The target is the ribosome-associated translation inhibitor RaiA from Chitinophagaceae.

Target sequence: MKVNLKCLRFSPKEHLKEFVTEKVSKLERFDDKIISAEVTLSIQDGKHVDNKACDIRLVVPGNDLIVKKAATSFEAAILDNVETLQNLLNRKREKAVH

Starting antibody Fv, numbered sequentially along each chain: VH: EVQLVQSGAEVKKPGSSVKVSCKASGYISSSSDSNWVRQAPGQGLEWMGEISPVVGKPFYAQKFQGRVTITADKSTSTAYMELSSLRSEDTAVYYCAREKRLSSGGYVLLYWGQGTTVTVSS VL: DIQMTQSPSSLSASVGDRVTITCRISENVGKRLAWYQQKPGKAPKLLIYAGSNLLDGVPSRFSGSGSGTDFTLTISSLQPEDFATYYCQHAKGMAFTFGQGTKLEIK

Co-folded model of the target and the binder:
Amino acid sequence: MKVNLKCLRFSPKEHLKEFVTEKVSKLERFDDKIISAEVTLSIQDGKHVDNKACDIRLVVPGNDLIVKKAATSFEAAILDNVETLQNLLNRKREKAVH
Amino acid sequence: EVQLVQSGAEVKKPGSSVKVSCKASGYISSSSDSNWVRQAPGQGLEWMGEISPVVGKPFYAQKFQGRVTITADKSTSTAYMELSSLRSEDTAVYYCAREKRLSSGGYVLLYWGQGTTVTVSS
Amino acid sequence: DIQMTQSPSSLSASVGDRVTITCRISENVGKRLAWYQQKPGKAPKLLIYAGSNLLDGVPSRFSGSGSGTDFTLTISSLQPEDFATYYCQHAKGMAFTFGQGTKLEIK
């Protein structure tokens, strides 16, 4: 599956790019119909501790899945969003079985 | 280049606990989760669980839920697996391994430690 | 739960033989299956990933084929160092699942 990363007004280090790509790609272990993921990372104004934001739009057949999270690090926000998407993908598969 | 070195063999009594360490050297991506796999004598490979070393969040196989604790210390590049309430059937070689996503979505355990023999006997 | 069954569980063969080992999986996994070799007292080594991709440094006599539920590992001309146990593997969700193993012995 294709992972597109956008960082708003900052340049990510290589290890962060690798982290995003590998952790988001792991969603294909939960659903084989995922087309792509659009990941946006940004730093939010006005919050000093939990200001690392991650938005993920997961392109799937039907309606896309959209999750948003801010945390103390980008890695934490990314993993939280990935866990939420894993849960959403599991619910979608349960509905499709019927 | 990449090496995983595990702690030495252990002999334990039933009801006790064991903690195995796994130190990485060389470059391993921070996105490469640490996994634990065991192998009883003459038996196959059994996955126990994994941890993301960056966030320190583990996930366990259901069979081991409640008895296994997997941790990581990113400052020393070391992962740990602790198994409690040991029984004779926990006698096995315990491996640490690092997962990798290869091309075409090939998810594998690419780097393996040398294994740690744990013997549980009265 | 995923069940992975290898056939045969063991076999004997001679140097130079062509050997075929199969792995059947309880659900369609596309091409996402790997093969490992394990020698006594050693950790497993990856041979093949994504059904048919040979890991760099693995001898070309090893090949993988199949998709969906049925996969095959082939050794085209068995060498003395190939006597080992072979495992198939798939990753679903967070978990890794292995076949029960196929022990390849010298005849």

All structures and binding effects described here are predicted by computation, and none has been measured at the bench.

The first mutant is heavy G105K + Y107W, both in CDR-H3. Gly105 only grazes target Glu28, whereas Tyr107 lies against target Lys26, Glu28 and Arg29, hydrogen bonding to Glu28 and to the backbone of Ser25 and Lys26. The pair is predicted to improve binding and becomes the template. Trp107 gives up the backbone bonds but keeps the one to Glu28, and its packing extends to Glu22 and Ser25. Lys105 finds no stable partner. The broader ring probably covers this helix better, although the two substitutions are not tested separately.

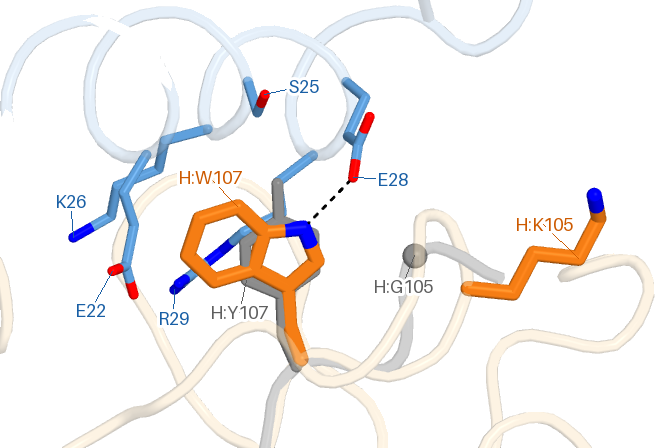
Heavy G105K + Y107W near target Glu22, Ser25, Lys26, Glu28 and Arg29, with old side chains in gray, new ones in orange and target residues in blue. Dashes in these pictures mark polar contacts in a single prediction; the text goes by what most predictions agree on, which may be fewer bonds.

In heavy S30M + K100R, Ser30 of CDR-H1 starts in faint contact with target His15 and Phe19, and Lys100 of CDR-H3 with target Glu22. Predicted binding is essentially unchanged, so the template stays. Met30 makes no lasting contact, and Arg100 is as marginal as the lysine. Neither side chain seems placed to use its extra bulk.

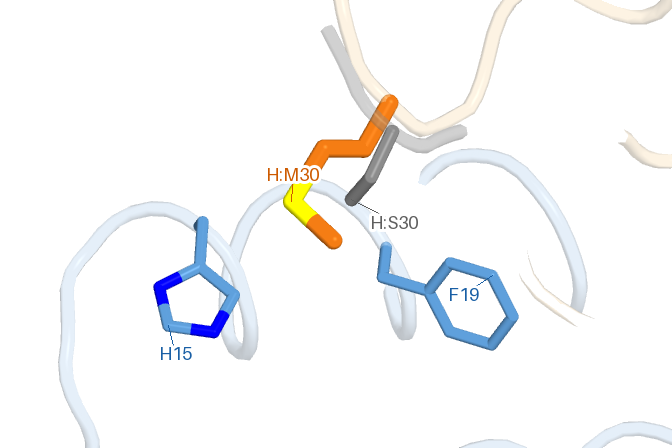
Heavy S30M with target His15 and Phe19.

Heavy S52D alters a CDR-H2 serine that just reaches target Lys23 and Leu79. This mutant is expected to be a stronger binder, and Asp52 joins Lys105 and Trp107 in the template. The aspartate packs against both target residues and forms a salt bridge with Lys23. Closer packing and charge pairing are both plausible sources of the gain.

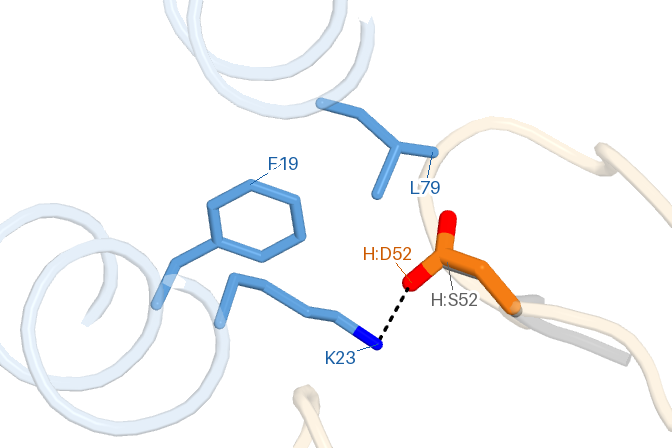
Heavy S52D beside target Phe19, Lys23 and Leu79.

In CDR-L3, light M94V replaces a methionine that rests on target Phe30 and hydrogen bonds through its backbone to target Arg29. No real change in binding is predicted, and the methionine is kept. Valine preserves both interactions, which suggests that a short hydrophobic side chain is sufficient here.

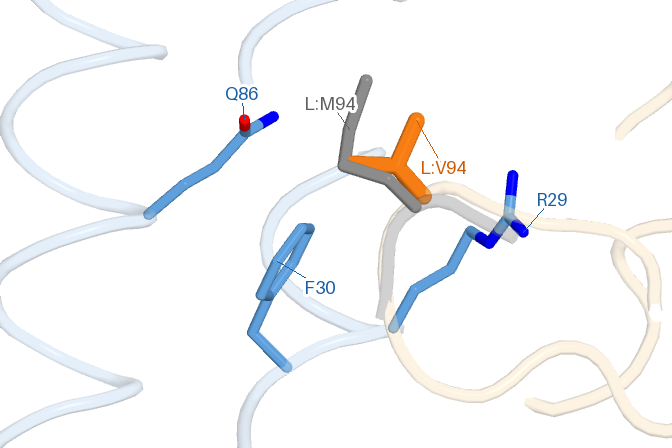
Light M94V with target Arg29, Phe30 and Gln86.

Heavy D52T exchanges the aspartate that pairs with target Lys23 and packs on Leu79. The mutant is expected to bind about as well as the template, which retains Asp52. Threonine loses the salt bridge but packs against target Phe19 and Leu79. The charge is therefore apparently dispensable. What aspartate and threonine share, and serine lacked, is firm contact with Leu79, so filling this space may be what counts.

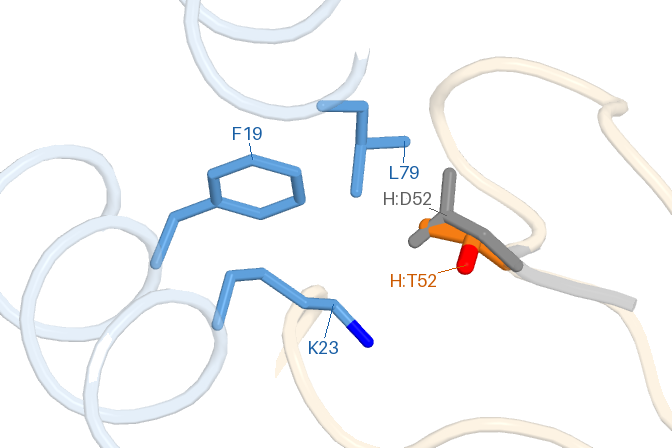
Heavy D52T among target Phe19, Lys23 and Leu79.

Heavy Y27N removes a CDR-H1 ring that only brushes target Glu18. The prediction is neutral, and Tyr27 stays. Asn27 has no steady hold on the target. Nearby, heavy Ser29 and Ser31 gain hydrogen bonds to target Glu22, while Ser31 loses its packing on that residue. The tyrosine seems to contribute little to the interface.

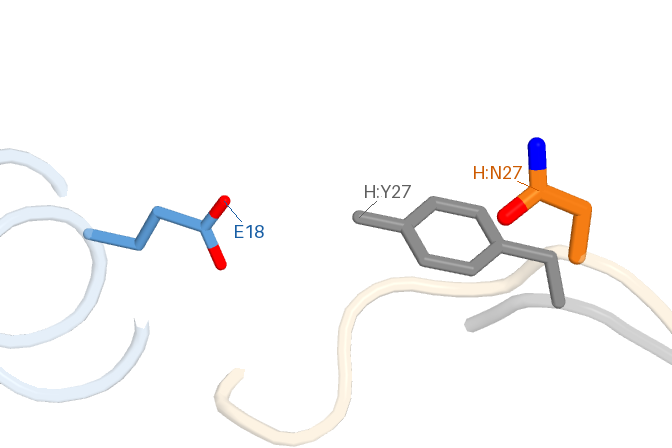
Heavy Y27N near target Glu18.

With heavy D33Y, the CDR-H1 residue in question forms salt bridges to both target Lys23 and Lys26. Binding is predicted to hold steady, and the template is unaltered. Tyr33 packs against the same two lysines. A lysine offers a long aliphatic stem as well as a charge, and an aromatic ring lying along these stems may make up for the lost ion pairs.

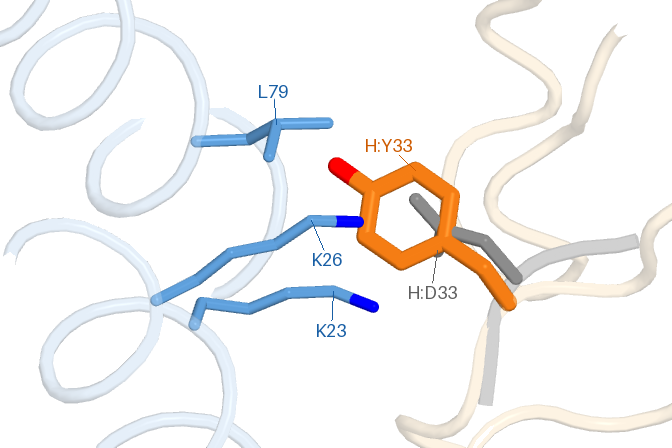
Heavy D33Y with target Lys23, Lys26 and Leu79.

Heavy S30A + S104K changes two serines at the rim, Ser30 glancing off target His15 and Ser104, in CDR-H3, off target Glu28. This mutant is expected to be neither stronger nor weaker, and is set aside. Ala30 has no persistent contact. Lys104 packs on Glu28 without forming a salt bridge, so opposite charges in proximity bring no evident benefit.

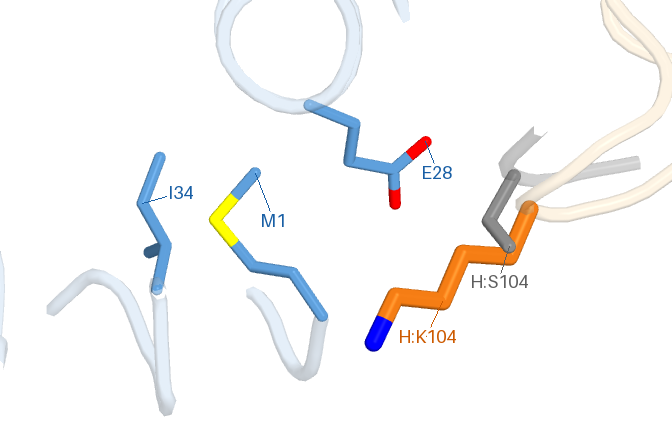
Heavy S104K near target Met1, Glu28 and Ile34.

Light M94I returns to the methionine that contacts target Arg29 and Phe30. Predicted binding stays level, and Met94 remains. Isoleucine keeps the backbone bond to Arg29 but no longer packs on Phe30, and heavy Glu99 comes close to the like charge of target Glu22. The backbone bond, common to all three residues tried here, may matter more than the side chain's shape.

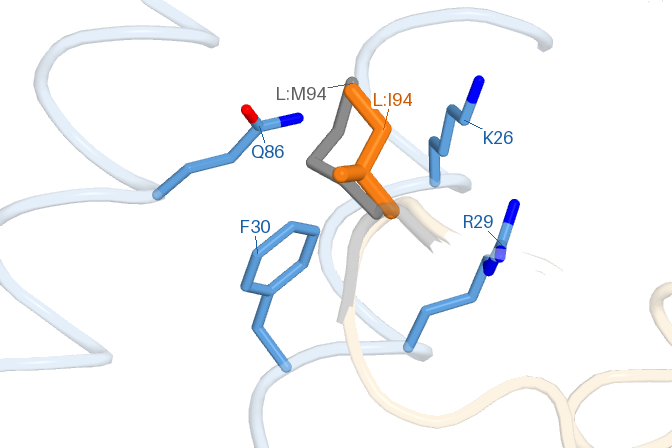
Light M94I with target Lys26, Arg29, Phe30 and Gln86.

Heavy S30N is a single substitution of the serine that skims target His15. It is predicted to leave binding as it was and is not adopted. Asparagine touches His15 just as lightly, consistent with a position too peripheral to make much difference.

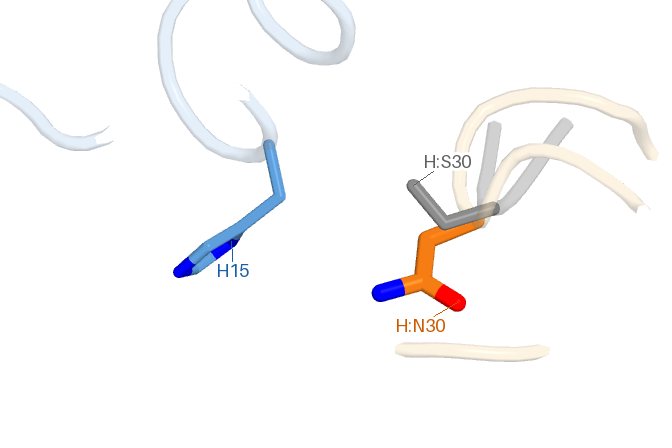
Heavy S30N next to target His15.

Heavy D33W again replaces the aspartate that bridges target Lys23 and Lys26. The mutant is expected to be a weaker binder, so Asp33 stays. Trp33 packs on both lysines and on target Glu22, and heavy Ser29 and Ser31 pick up hydrogen bonds to Glu22. Lost salt bridges cannot be the whole explanation, because tyrosine loses them too. The larger indole may fit less comfortably and fail to compensate, though the contacts do not show this directly.

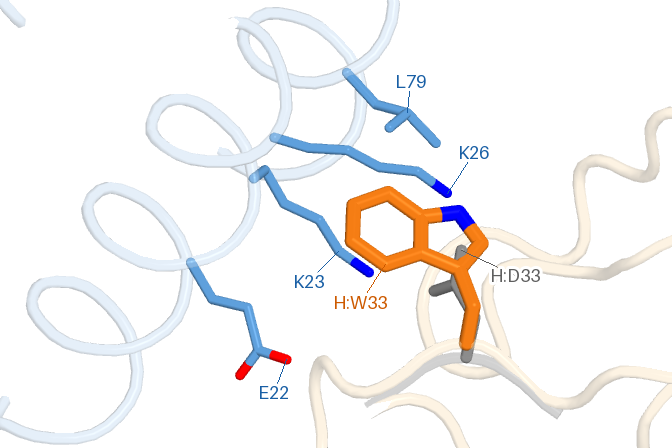
Heavy D33W against target Glu22, Lys23, Lys26 and Leu79.

In heavy R101Y, the original CDR-H3 arginine packs on target Ser25 and forms a salt bridge with Glu28. The substitution is predicted to impair binding severely and is rejected. Tyr101 packs on Glu22 and Ser25 but cannot supply the ion pair. Heavy Trp107 also loses its hydrogen bond to Glu28, and heavy Val55 its packing on target Glu75. New hydrogen bonds from heavy Ser29 to target Glu18 and from heavy Ser31 to Glu22 do not make up the difference. This acidic side of the helix probably needs a positive partner.

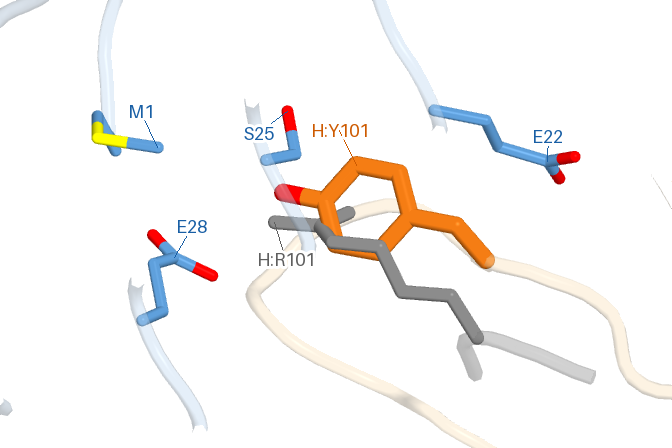
Heavy R101Y with target Met1, Glu22, Ser25 and Glu28.

Heavy S30D + K105V combines the serine at the edge of target His15 with a lysine that has no regular target contact. Little changes in predicted binding, and the template stands. Asp30 grazes His15 and Phe19, Val105 remains unengaged, and heavy Ser29 gains a hydrogen bond to target Glu18. More telling, heavy Arg101 switches its salt bridge from Glu28 to Glu22, and heavy Trp107 loses its bond to Glu28. It appears that either glutamate can satisfy the arginine. The result also favors Trp107 over Lys105 as the source of the first gain, without proving it.

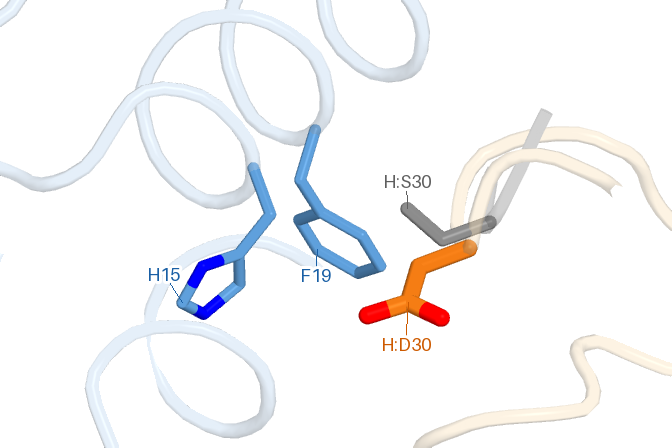
Heavy S30D near target His15 and Phe19.

Heavy D33Y + S104R replaces the aspartate paired with target Lys23 and Lys26, along with the serine that lightly meets Glu28. The expected binding matches that of the template, and neither substitution is carried forward. Tyr33 again lies on the lysines. Arg104 packs on target Met1 and Glu28 and hydrogen bonds to the backbone of Asp32 and Ile34. Since D33Y alone is neutral, these extra contacts seem to add little, perhaps because ordering a long, exposed side chain costs about as much as it returns.

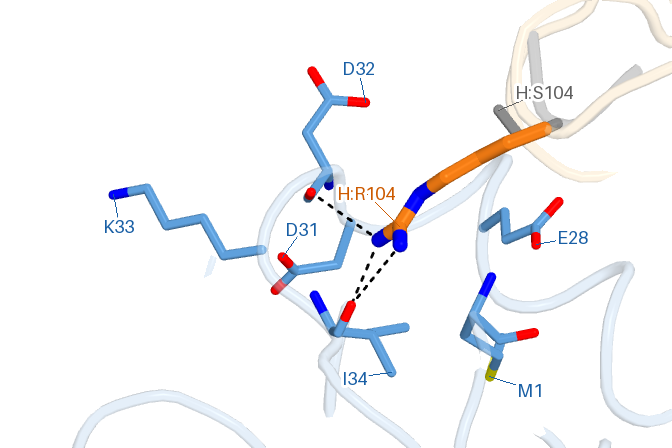
Heavy S104R with target Met1, Glu28, Asp31, Asp32, Lys33 and Ile34.

Heavy W107D + light F96L changes two aromatic residues that meet target Arg29. Trp107 also covers Glu22, Ser25 and Lys26 and bonds to Glu28, while Phe96 contacts the arginine from CDR-L3. Together the substitutions are predicted to impair binding, and both rings are retained. Asp107 packs only on Arg29 and Leu96 hardly reaches it, although light Arg32 gains packing on target Glu28. The loss of broad aromatic cover is the likely cause, but the blame cannot be divided between the two positions.

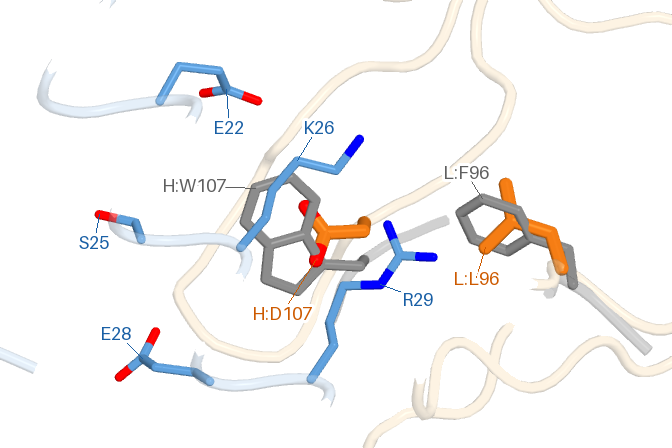
Heavy W107D + light F96L around target Glu22, Ser25, Lys26, Glu28 and Arg29.

Heavy K57V shortens a CDR-H2 lysine that forms salt bridges with target Asp80 and Glu83 and packs on the latter. Binding is predicted to be much the same, and Lys57 is kept. Val57 makes only slight contact with target Leu79, while heavy Trp107 gains packing on Glu28. These salt bridges may be exposed enough that water competes away most of their value.

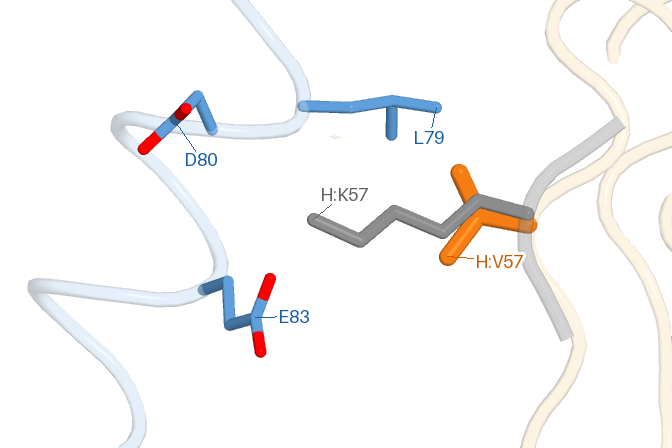
Heavy K57V near target Leu79, Asp80 and Glu83.

The best design overall is heavy S52D + G105K + Y107W with the light chain unchanged. It is expected to be a stronger binder than the starting antibody, and its interface is modelled with confidence.

Final sequences: VH: EVQLVQSGAEVKKPGSSVKVSCKASGYISSSSDSNWVRQAPGQGLEWMGEIDPVVGKPFYAQKFQGRVTITADKSTSTAYMELSSLRSEDTAVYYCAREKRLSSKGWVLLYWGQGTTVTVSS VL: DIQMTQSPSSLSASVGDRVTITCRISENVGKRLAWYQQKPGKAPKLLIYAGSNLLDGVPSRFSGSGSGTDFTLTISSLQPEDFATYYCQHAKGMAFTFGQGTKLEIK

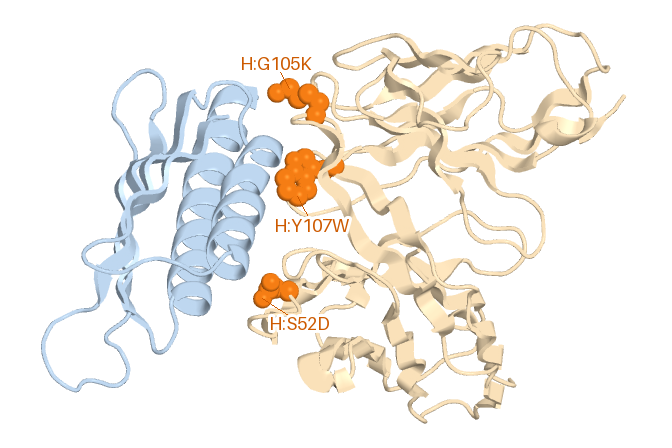
The whole final complex, with the target in pale blue, the antibody in pale orange and the side chains that differ from the start as orange spheres.

The predictions favor a binder centered on the target helix from Glu22 to Arg29. They point to a positive side chain at heavy 101, with arginine pairing with Glu28 or Glu22, and to a broad aromatic at heavy 107, with light Phe96 also against Arg29. Heavy 52 does best with a compact residue that packs on target Leu79, either aspartate or threonine, and heavy 33 accepts aspartate or tyrosine against target Lys23 and Lys26. Light 94 tolerates methionine, valine or isoleucine, each keeping the backbone bond to Arg29. Heavy Glu50 and Glu99 on target Lys26, and heavy Val54 and Val55 on the patch around target Phe19, Glu75 and Leu79, complete much of the modelled interface but are untested.

The changes to avoid are tyrosine at heavy 101, tryptophan at heavy 33, and joint removal of the rings at heavy 107 and light 96. The substitutions tried at heavy 27, 30, 57, 100 and 104 make little predicted difference, so covering the central helix and matching its charges looks more useful than adding contacts at the rim.